Client: This RNA-binding protein from an unclassified Candidatus Omnitrophota bacterium offers a site where charged and polar side chains mingle with greasy ones. How can an antibody Fv satisfy both kinds?

The target is MTRKKGKKPEEIGLIISQVIKKLDTKTHGSIEEIVQAWHNAVEAKAISHTKPVAIKKNILTIEVDSSTWLYMLSLKKKNTLLKMQKALGKEKIKDIRFRMGEIM

The starting Fv is VH: EVQLQQSGPELVQPGASVKISCKTSGYTDLIGSIHWVKQSHGKSLEWIGGIFIRSGRTSYKQSFKDKATLTVDKSSSTAYMELNSLTSEDSAVYYCATTSFDYWGQGTLVTVSA VL: DILLTQSPAILSVSPGERVSFSCRASQSVRFALHWFQQRINGSPRLLIEYINKSSSGIPSRFSGSGSGTDFTLTINSVESEDIADYYCQQRYQTPWTFGSGTKLEIK

The predicted pose of the binder on its target:
């Protein structure tokens, strides 16, 4: 898909990633705990297709690179959330939200 | 099981272009991106770039931005890499691989004749 | 760019021996360190993802360990089918990079 000449298209995922990177420098130890907990809560194959991209009001947003992975992870959300809460504490993570994104 | 089938070997003249195909089959809805890797004789593996199947957006290693062009045809489940302005430095085996590098094509030998 | 240094370049061991492959990153790659096997005339084969997670169908004699910048692939008891080149890969920061490889020889 070609982009329009002279106009930079806005991607919601890109904008959120830029904001998260700034916040990550402020909460470095906290984001490492979240990433480690995520890696332990899901299968190895899921790790490669997902990316924790934000935590806001204790809701963790995970980008997923295919709709099939998004569907499968959504089916397992309750179990995954329980594992995340066991690792991080219920007050630090209340819910997980999945959305489509690009994983690099 | 996911499978990646690449096009056959290429013997080409300096200055020419080549377009390598990578056809995916199996559980292709699980593939988020296709990545391309160069392996020159006696050297390690070098990531060229990747393409996101859903959007067609690409990411390249800087040294390959003017050399390689990645495309995808969703209707045929086929990814392509075109290498332009070939020199002897481009002689290598080229692989395609899936997002997590858990599935690889068989490799495509490109030989640029002297 | 993140440089991955593998040592030694060649490992020569007897069947049944324990062998370890070293990969050192020029800066932290956190958890995004992976290991591949490549037999002669073959495509790379994913062995270990994210430091220590075995890929599907990989024999249990393969394991990974390490953190940050210093990583190890271990074969608990080498078999003749393990003759291959072994590469580490980081996917923490683009461009994604591979190590220079370690060749495993038997005897």
């Amino acid at each position: 898909m070609t982009r329009k000449k002279g106009k930079k298209p806005e991607e919601i995922g890109l904008i959120i990633s830029q904001v998260i990177k700034k916040l990550d420098t402020k909460t470095h130890g906290s984001i490492e705990e979240i990433v480690q907990a995520w890696h332990n809560a899901v299968e190895a194959k899921a790790i490669s297709h997902t990316k924790p991209v934000a935590i806001k009001k204790n809701i963790l947003t995970i980008e997923v690179d295919s709709s099939t992975w998004l569907y499968m992870l959504s089916l397992k959300k309750k179990n995954t959330l329980l594992k995340m809460q066991k690792a991080l504490g219920k007050e630090k993570i209340k819910d997980i939200r999945f959305r489509m994104g690009e994983i690099m | 099981e996911v499978q990646l089938q690449q096009s056959g070997p290429e013997l080409v003249q300096p200055g020419a272009s080549v377009k390598i195909s990578c056809k995916t089959s199996g559980y292709t809805d699980l593939i988020g991106s296709i990545h391309w890797v160069k392996q020159s004789h006696g050297k390690s593996l070098e990531w060229i770039g990747g393409i996101f199947i859903r959007s067609g957006r690409t990411s390249y290693k800087q040294s390959f931005k003017d050399k390689a062009t990645l495309t995808v045809d969703k209707s045929s489940s086929t990814a392509y890499m075109e290498l332009n302005s070939l020199t002897s430095e481009d002689s290598a085996v080229y692989y395609c691989a899936t997002t997590s590098f858990d599935y690889w094509g068989q490799g495509t030998l490109v030989t640029v004749s002297a | 760019d993140i440089l991955l240094t593998q040592s030694p370049a060649i490992l020569s061991v007897s069947p049944g021996e324990r062998v370890s492959f070293s990969c050192r990153a020029s800066q932290s790659v956190r958890f995004a360190l992976h290991w591949f096997q490549q037999r002669i005339n073959g495509s790379p084969r994913l062995l270990i993802e994210y430091i220590n997670k075995s890929s599907s169908g990989i024999p249990s004699r393969f394991s990974g360990s390490g953190s940050g910048t210093d990583f190890t692939l271990t074969i608990n008891s080498v078999e003749s089918e393990d003759i291959a080149d072994y590469y580490c890969q980081q996917r923490y920061q683009t461009p994604w990079t591979f190590g220079s490889g370690t060749k495993l020889e038997i005897k």

Consultant: It needs to cover the greasy patches without leaving buried polar groups unpartnered. Every structure and outcome here is computed, not measured. Numbering is sequential along each chain, with HC for the binder's heavy chain and LC for its light chain. Each mutant is compared with the parent sequence, the best design so far.

Client: Give a verdict on HC Arg54→Gly with LC Arg91→Tyr: tighter, looser or the same?

Consultant: Predicted to be far looser. HC Arg54 rests on target Met100, and LC Arg91 hydrogen-bonds to target Ser48. The mutant has no reliable pose, so either loss could matter.

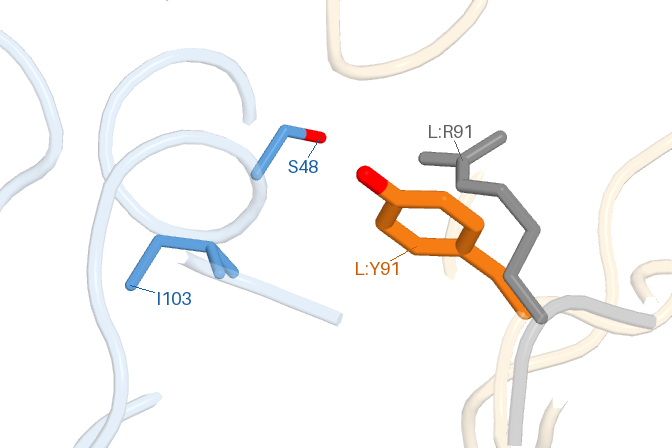
LC Arg91→Tyr overlaid on the parent pose near target Ser48 and Ile103, with the old side chain gray, the new orange and the target blue. Throughout, dashed lines are the polar contacts of just the one model drawn; the text follows the consensus of the predictions, so the two can differ.

Client: Do HC Thr99→Ile and LC Thr94→Leu undermine what the parent sequence does well?

Consultant: No, they are predicted to build on it, and both carry forward. In CDR-H3, position 99 trades target His49 for Ser48 and Ile103, plausibly a better hydrophobic match. LC 94 only grazes target Met104 either way.

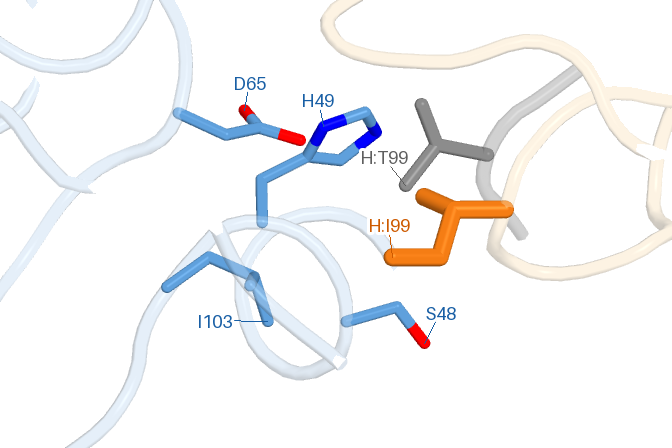
HC Thr99→Ile near target Ser48, His49 and Ile103.

Client: Assume LC Tyr50→Asp and LC Leu94→Arg are introduced. Does binding drop?

Consultant: Yes, it is predicted to drop steeply, with no dependable pose. Tyr50 in CDR-L2 lies against target His39 and Ile47 and hydrogen-bonds to Ser48. Aspartate lacks that reach, while arginine brings charge near greasy target Met104.

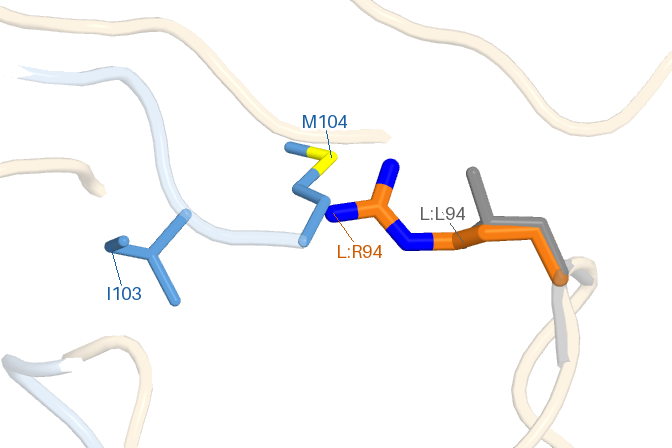
LC Leu94→Arg overlaid on the parent pose near target Ile103 and Met104.

Client: Will HC Phe52→His, HC Ser100→His and LC Arg30→Asn engage the target more strongly?

Consultant: No, far less strongly in the prediction, and the pose is unresolved. Phe52 covers target Glu102, Ile103 and Met104, and histidine is more polar. Asparagine cannot keep Arg30's salt bridge to target Glu32, and HC 100 gains bulk beside target Ser48.

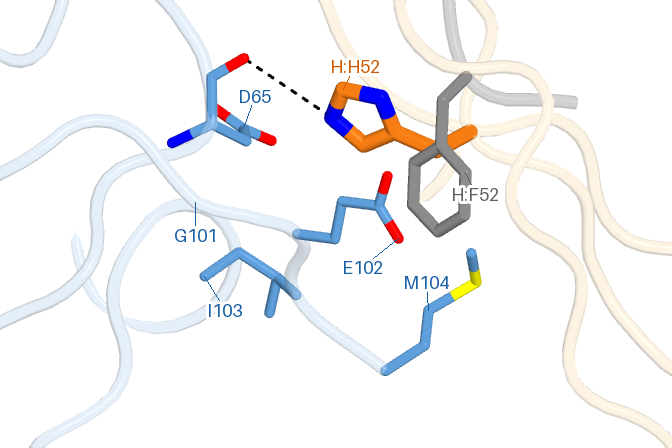
HC Phe52→His near target Glu102, Ile103 and Met104.

Client: Your verdict on HC Ser100→His with LC Tyr50→Arg?

Consultant: Far looser, as modelled, without a credible pose. Arginine may cover target Ile47 less well than tyrosine's ring, or histidine may crowd target Ser48, which serine just brushes.

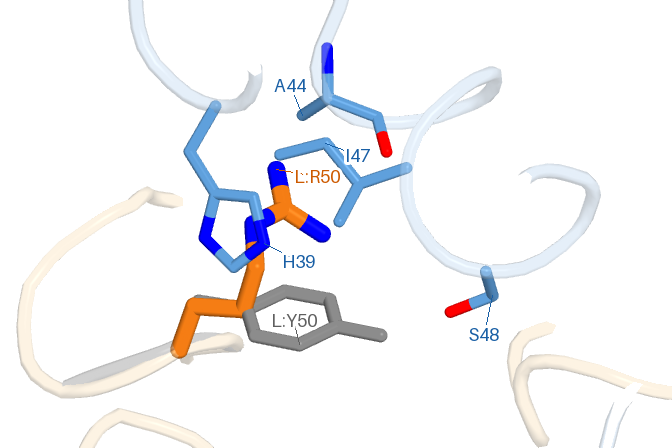
LC Tyr50→Arg overlaid on the parent pose near target His39, Ile47 and Ser48.

Client: Do HC Leu30→Trp, LC Arg30→Tyr and LC Tyr50→Glu undermine the parent sequence?

Consultant: Yes, severely by prediction, and no pose is convincing. Tryptophan adds bulk where leucine meets target Thr68 and Trp69. The other swaps remove the charge facing target Glu32 and the ring against His39 and Ile47.

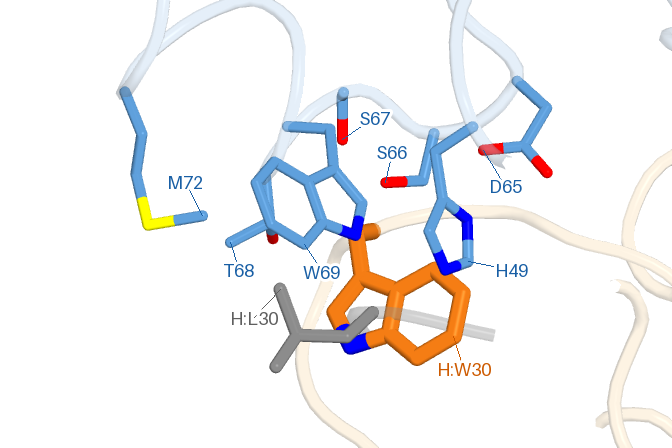
HC Leu30→Trp overlaid on the parent pose near target Thr68 and Trp69.

Client: Assume HC Leu30→Thr, HC Ile99→Thr and LC Lys53→Arg. Does binding fall?

Consultant: Yes, it is predicted to fall. The pose shifts, Thr30 keeps target Thr68 but loses Trp69, and Thr99 returns from target Ser48 and Ile103 to His49. Arg53 exchanges target Ile47 for a hydrogen bond to the His39 backbone. Lost hydrophobic contact may outweigh that gain.

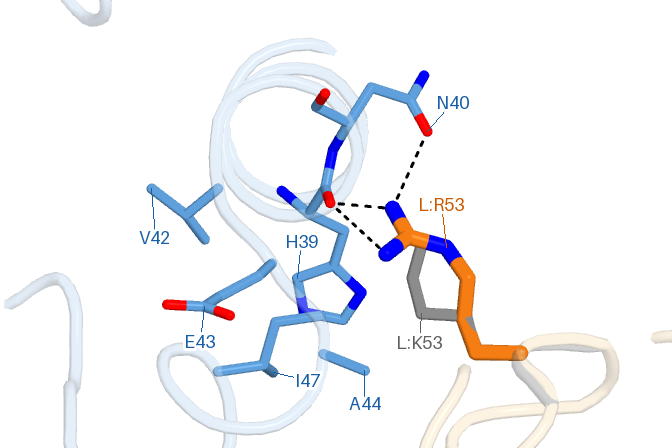
LC Lys53→Arg near target His39, Ala44 and Ile47, with the parent overlaid on the new pose.

Client: Will HC Ser59→Phe and LC Arg30→Lys strengthen engagement?

Consultant: No, it is predicted to stay about as strong, so the parent sequence stands. Phenylalanine touches target Met104 as serine does, but the pose shifts and HC His35 loses that residue. Lysine, despite its charge, drops the salt bridge to target Glu32.

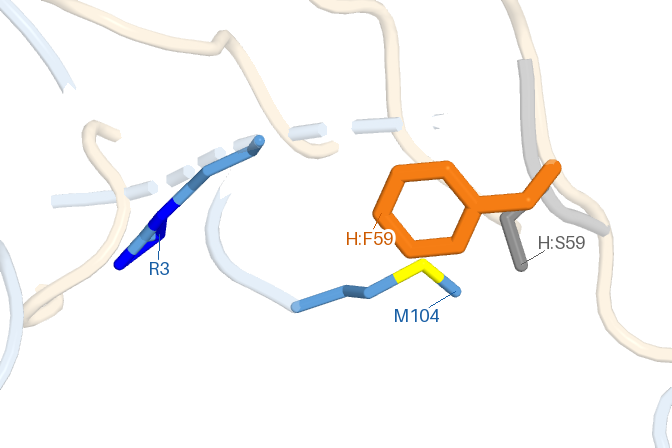
HC Ser59→Phe near target Met104, with the parent overlaid on the new pose.

Client: HC Asp29→Tyr with HC Ile99→Phe: tighter, looser or the same?

Consultant: Much looser in the model, with no settled pose. Asp29 makes a backbone hydrogen bond with target Ser66, and Ile99 sits against target Ser48 and Ile103. Either ring may be too bulky.

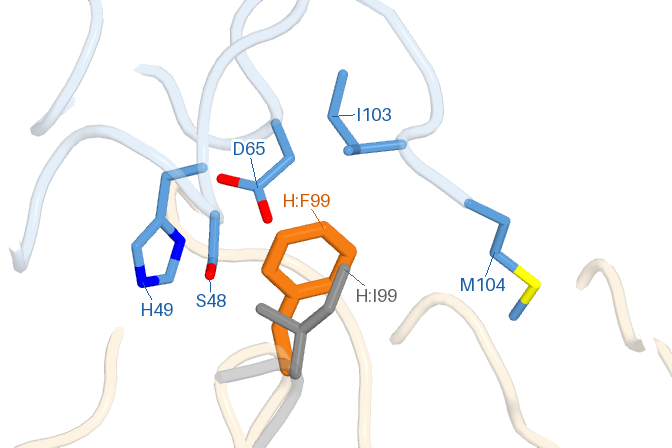
HC Ile99→Phe overlaid on the parent pose near target Ser48 and Ile103.

Client: Do HC Leu30→Ile and LC Trp96→Leu undermine the existing fit?

Consultant: Yes, they are predicted to weaken it. Ile30 keeps target Thr68 and Trp69, but Leu96 leaves target Met104 and merely skims Ile15. The binder shifts, losing target Ser66 and Met100 while reaching Ile16 and Ser17. Tryptophan's broad ring may help anchor the pose.

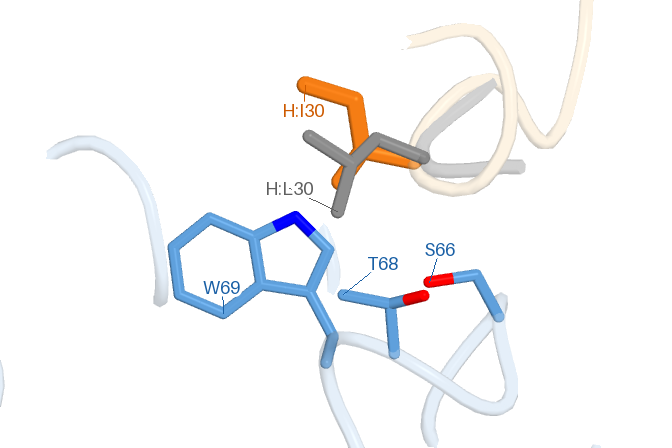
HC Leu30→Ile near target Thr68 and Trp69, with the parent overlaid on the new pose.

Client: Assume LC Arg91→Ile and LC Leu94→Val. Does binding drop?

Consultant: Yes, a drop is expected. Both CDR-L3 residues touch the target only lightly in the parent sequence, at Ser48 and Met104 respectively. In the shifted pose, Ile91 finds no lasting partner and Val94 meets target Gly13. These contacts explain little.

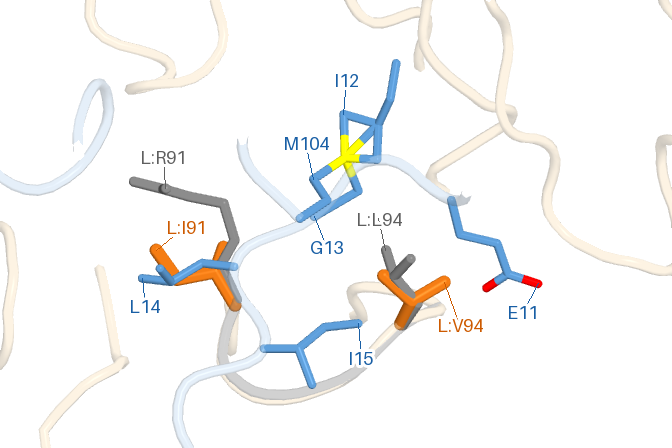
LC Arg91→Ile and Leu94→Val with target Gly13 and Met104, the parent overlaid on the new pose.

Client: Will HC Gly50→Met and HC Ser59→Met engage the target more strongly?

Consultant: No, far less strongly by prediction, with no trustworthy pose. Both positions border target Met104. Since 59 accommodates phenylalanine in an earlier mutant, crowding at Gly50 is the likelier explanation.

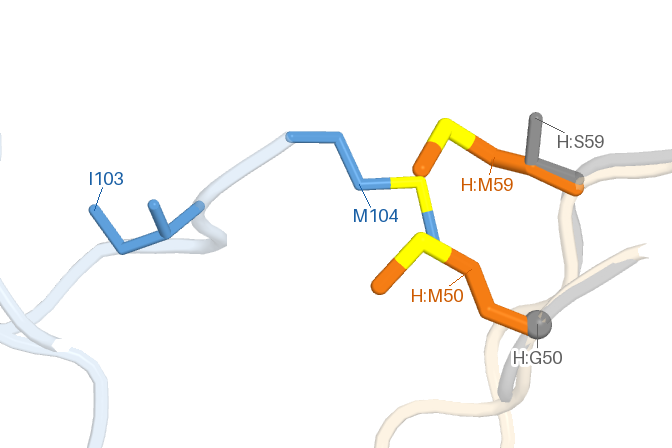
HC Gly50→Met and Ser59→Met overlaid on the parent pose near target Ile103 and Met104.

Client: Your verdict on HC Leu30→Ile, LC Glu49→Met and LC Lys53→Arg?

Consultant: Predicted tighter, and all three join the parent sequence. Ile30 retains target Thr68 and Trp69. Framework Met49 offers target Ala44 a nonpolar neighbour in place of an acid. Arg53 gives up target Ile47 but hydrogen-bonds to the backbone of His39 and Val42, and HC Arg54 bonds to that of target Gly101. Ile30 and Arg53 also occur in mutants predicted weaker, so neither guarantees a gain.

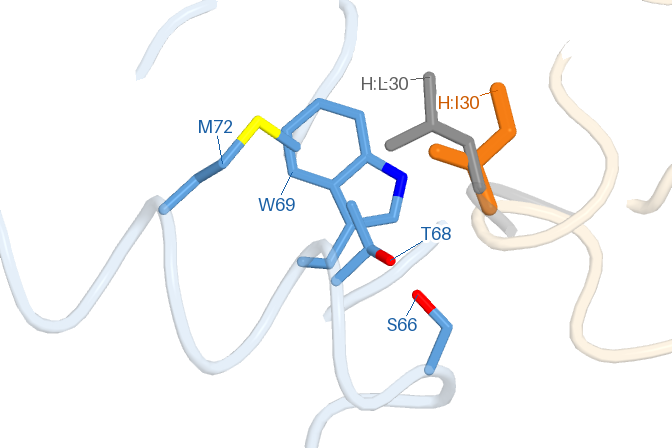
HC Leu30→Ile near target Thr68 and Trp69.

Client: Do HC Arg54→Tyr, LC Arg30→Lys and LC Tyr50→Phe undermine that?

Consultant: Yes, heavily in the prediction, leaving the pose uncertain. Phenylalanine lacks the hydroxyl that bonds to target Ser48, and tyrosine replaces the arginine meeting target Met100 and Gly101. Lys30 appears earlier without a net cost, making it a weaker suspect.

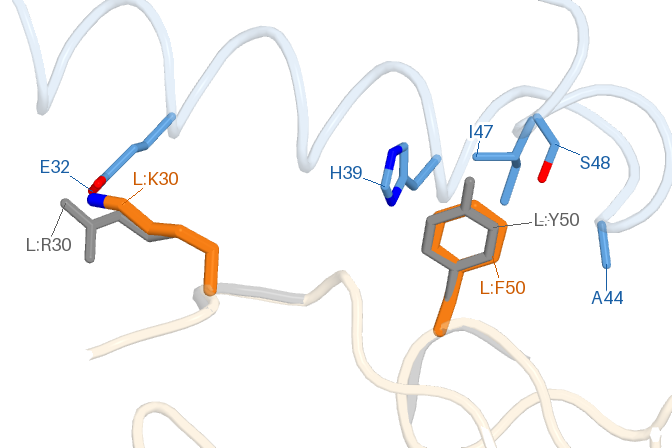
LC Tyr50→Phe and Arg30→Lys overlaid on the parent pose near target Glu32, His39 and Ser48.

Client: Assume HC Gly32→Pro and LC Ser55→Asp. Does binding fall?

Consultant: No, it is predicted to rise, and both are kept. Proline settles against target Asp65, which glycine hardly reaches, and may stiffen CDR-H1. Asp55 forms a salt bridge with target Lys45 where serine has no partner. As the pose shifts, HC Asp102 also pairs with Lys45, and HC Asp29 bonds to the backbone of target Ser67 and Thr68. HC Ile30 loses its contacts, and HC Arg54 leaves target Met100.

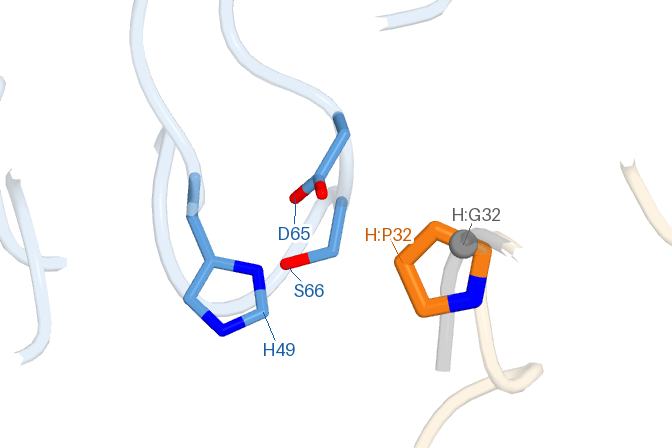
HC Gly32→Pro near target Asp65, with the parent overlaid on the new pose.

Client: Will HC Ser33→Thr and HC Phe52→Ile let the binder engage more strongly?

Consultant: No, less strongly, as computed. Thr33 gains target Met104 and a hydrogen bond to the Ile103 backbone, but Ile52 loses the ring's contact with Ile103. The pose shifts, parting HC Trp47 from target Met104 and HC Asp29 from target Ser67 and Thr68. Those losses may outweigh the gains.

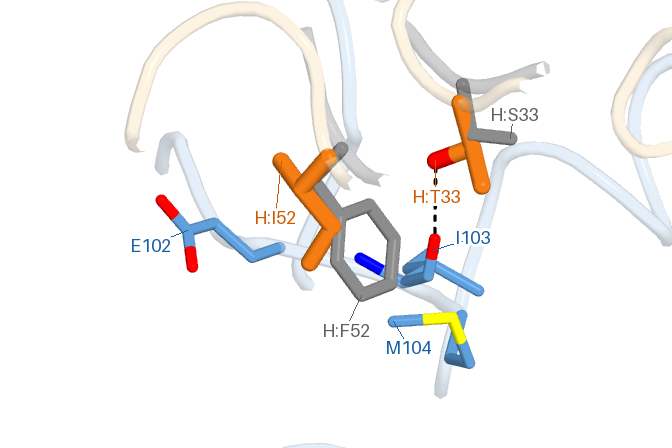
HC Phe52→Ile and Ser33→Thr near target Glu102, Ile103 and Met104.

Client: Which design is best overall?

Consultant: The one carrying HC Ile30, Pro32 and Ile99 with LC Met49, Arg53, Asp55 and Leu94. It is predicted to bind far better than the start, with moderate confidence in the interface.

Its sequence is VH: EVQLQQSGPELVQPGASVKISCKTSGYTDIIPSIHWVKQSHGKSLEWIGGIFIRSGRTSYKQSFKDKATLTVDKSSSTAYMELNSLTSEDSAVYYCATISFDYWGQGTLVTVSA VL: DILLTQSPAILSVSPGERVSFSCRASQSVRFALHWFQQRINGSPRLLIMYINRSDSGIPSRFSGSGSGTDFTLTINSVESEDIADYYCQQRYQLPWTFGSGTKLEIK

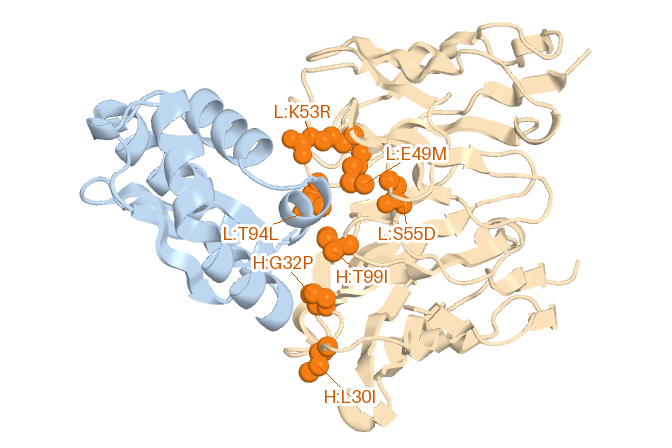
The final complex, target pale blue and binder pale orange, with changed side chains as orange spheres.

Client: What does this target want from a binder?

Consultant: The predictions favor a largely aromatic cradle for target Ile103 and Met104, built around HC Phe52, His35 and Trp47 with LC Trp96 and Leu94. On the helical side, they favor LC Phe31 and Tyr50 against target His39, with the tyrosine hydroxyl and LC Arg91 bonding to target Ser48. Nonpolar LC Met49 suits target Ala44, and HC Pro32 fits against target Asp65.

They also favor complementary charges: LC Asp55 and HC Asp102 for target Lys45, HC Arg57 for target Glu102, and LC Arg30 for target Glu32. LC Arg53 and HC Asp29 satisfy exposed target backbone.

The models caution against replacing LC Tyr50, LC Trp96 or HC Phe52, and against adding bulk at HC 50 or 100 or a ring at HC 99. Because the swaps come in groups, each of those warnings is an inference.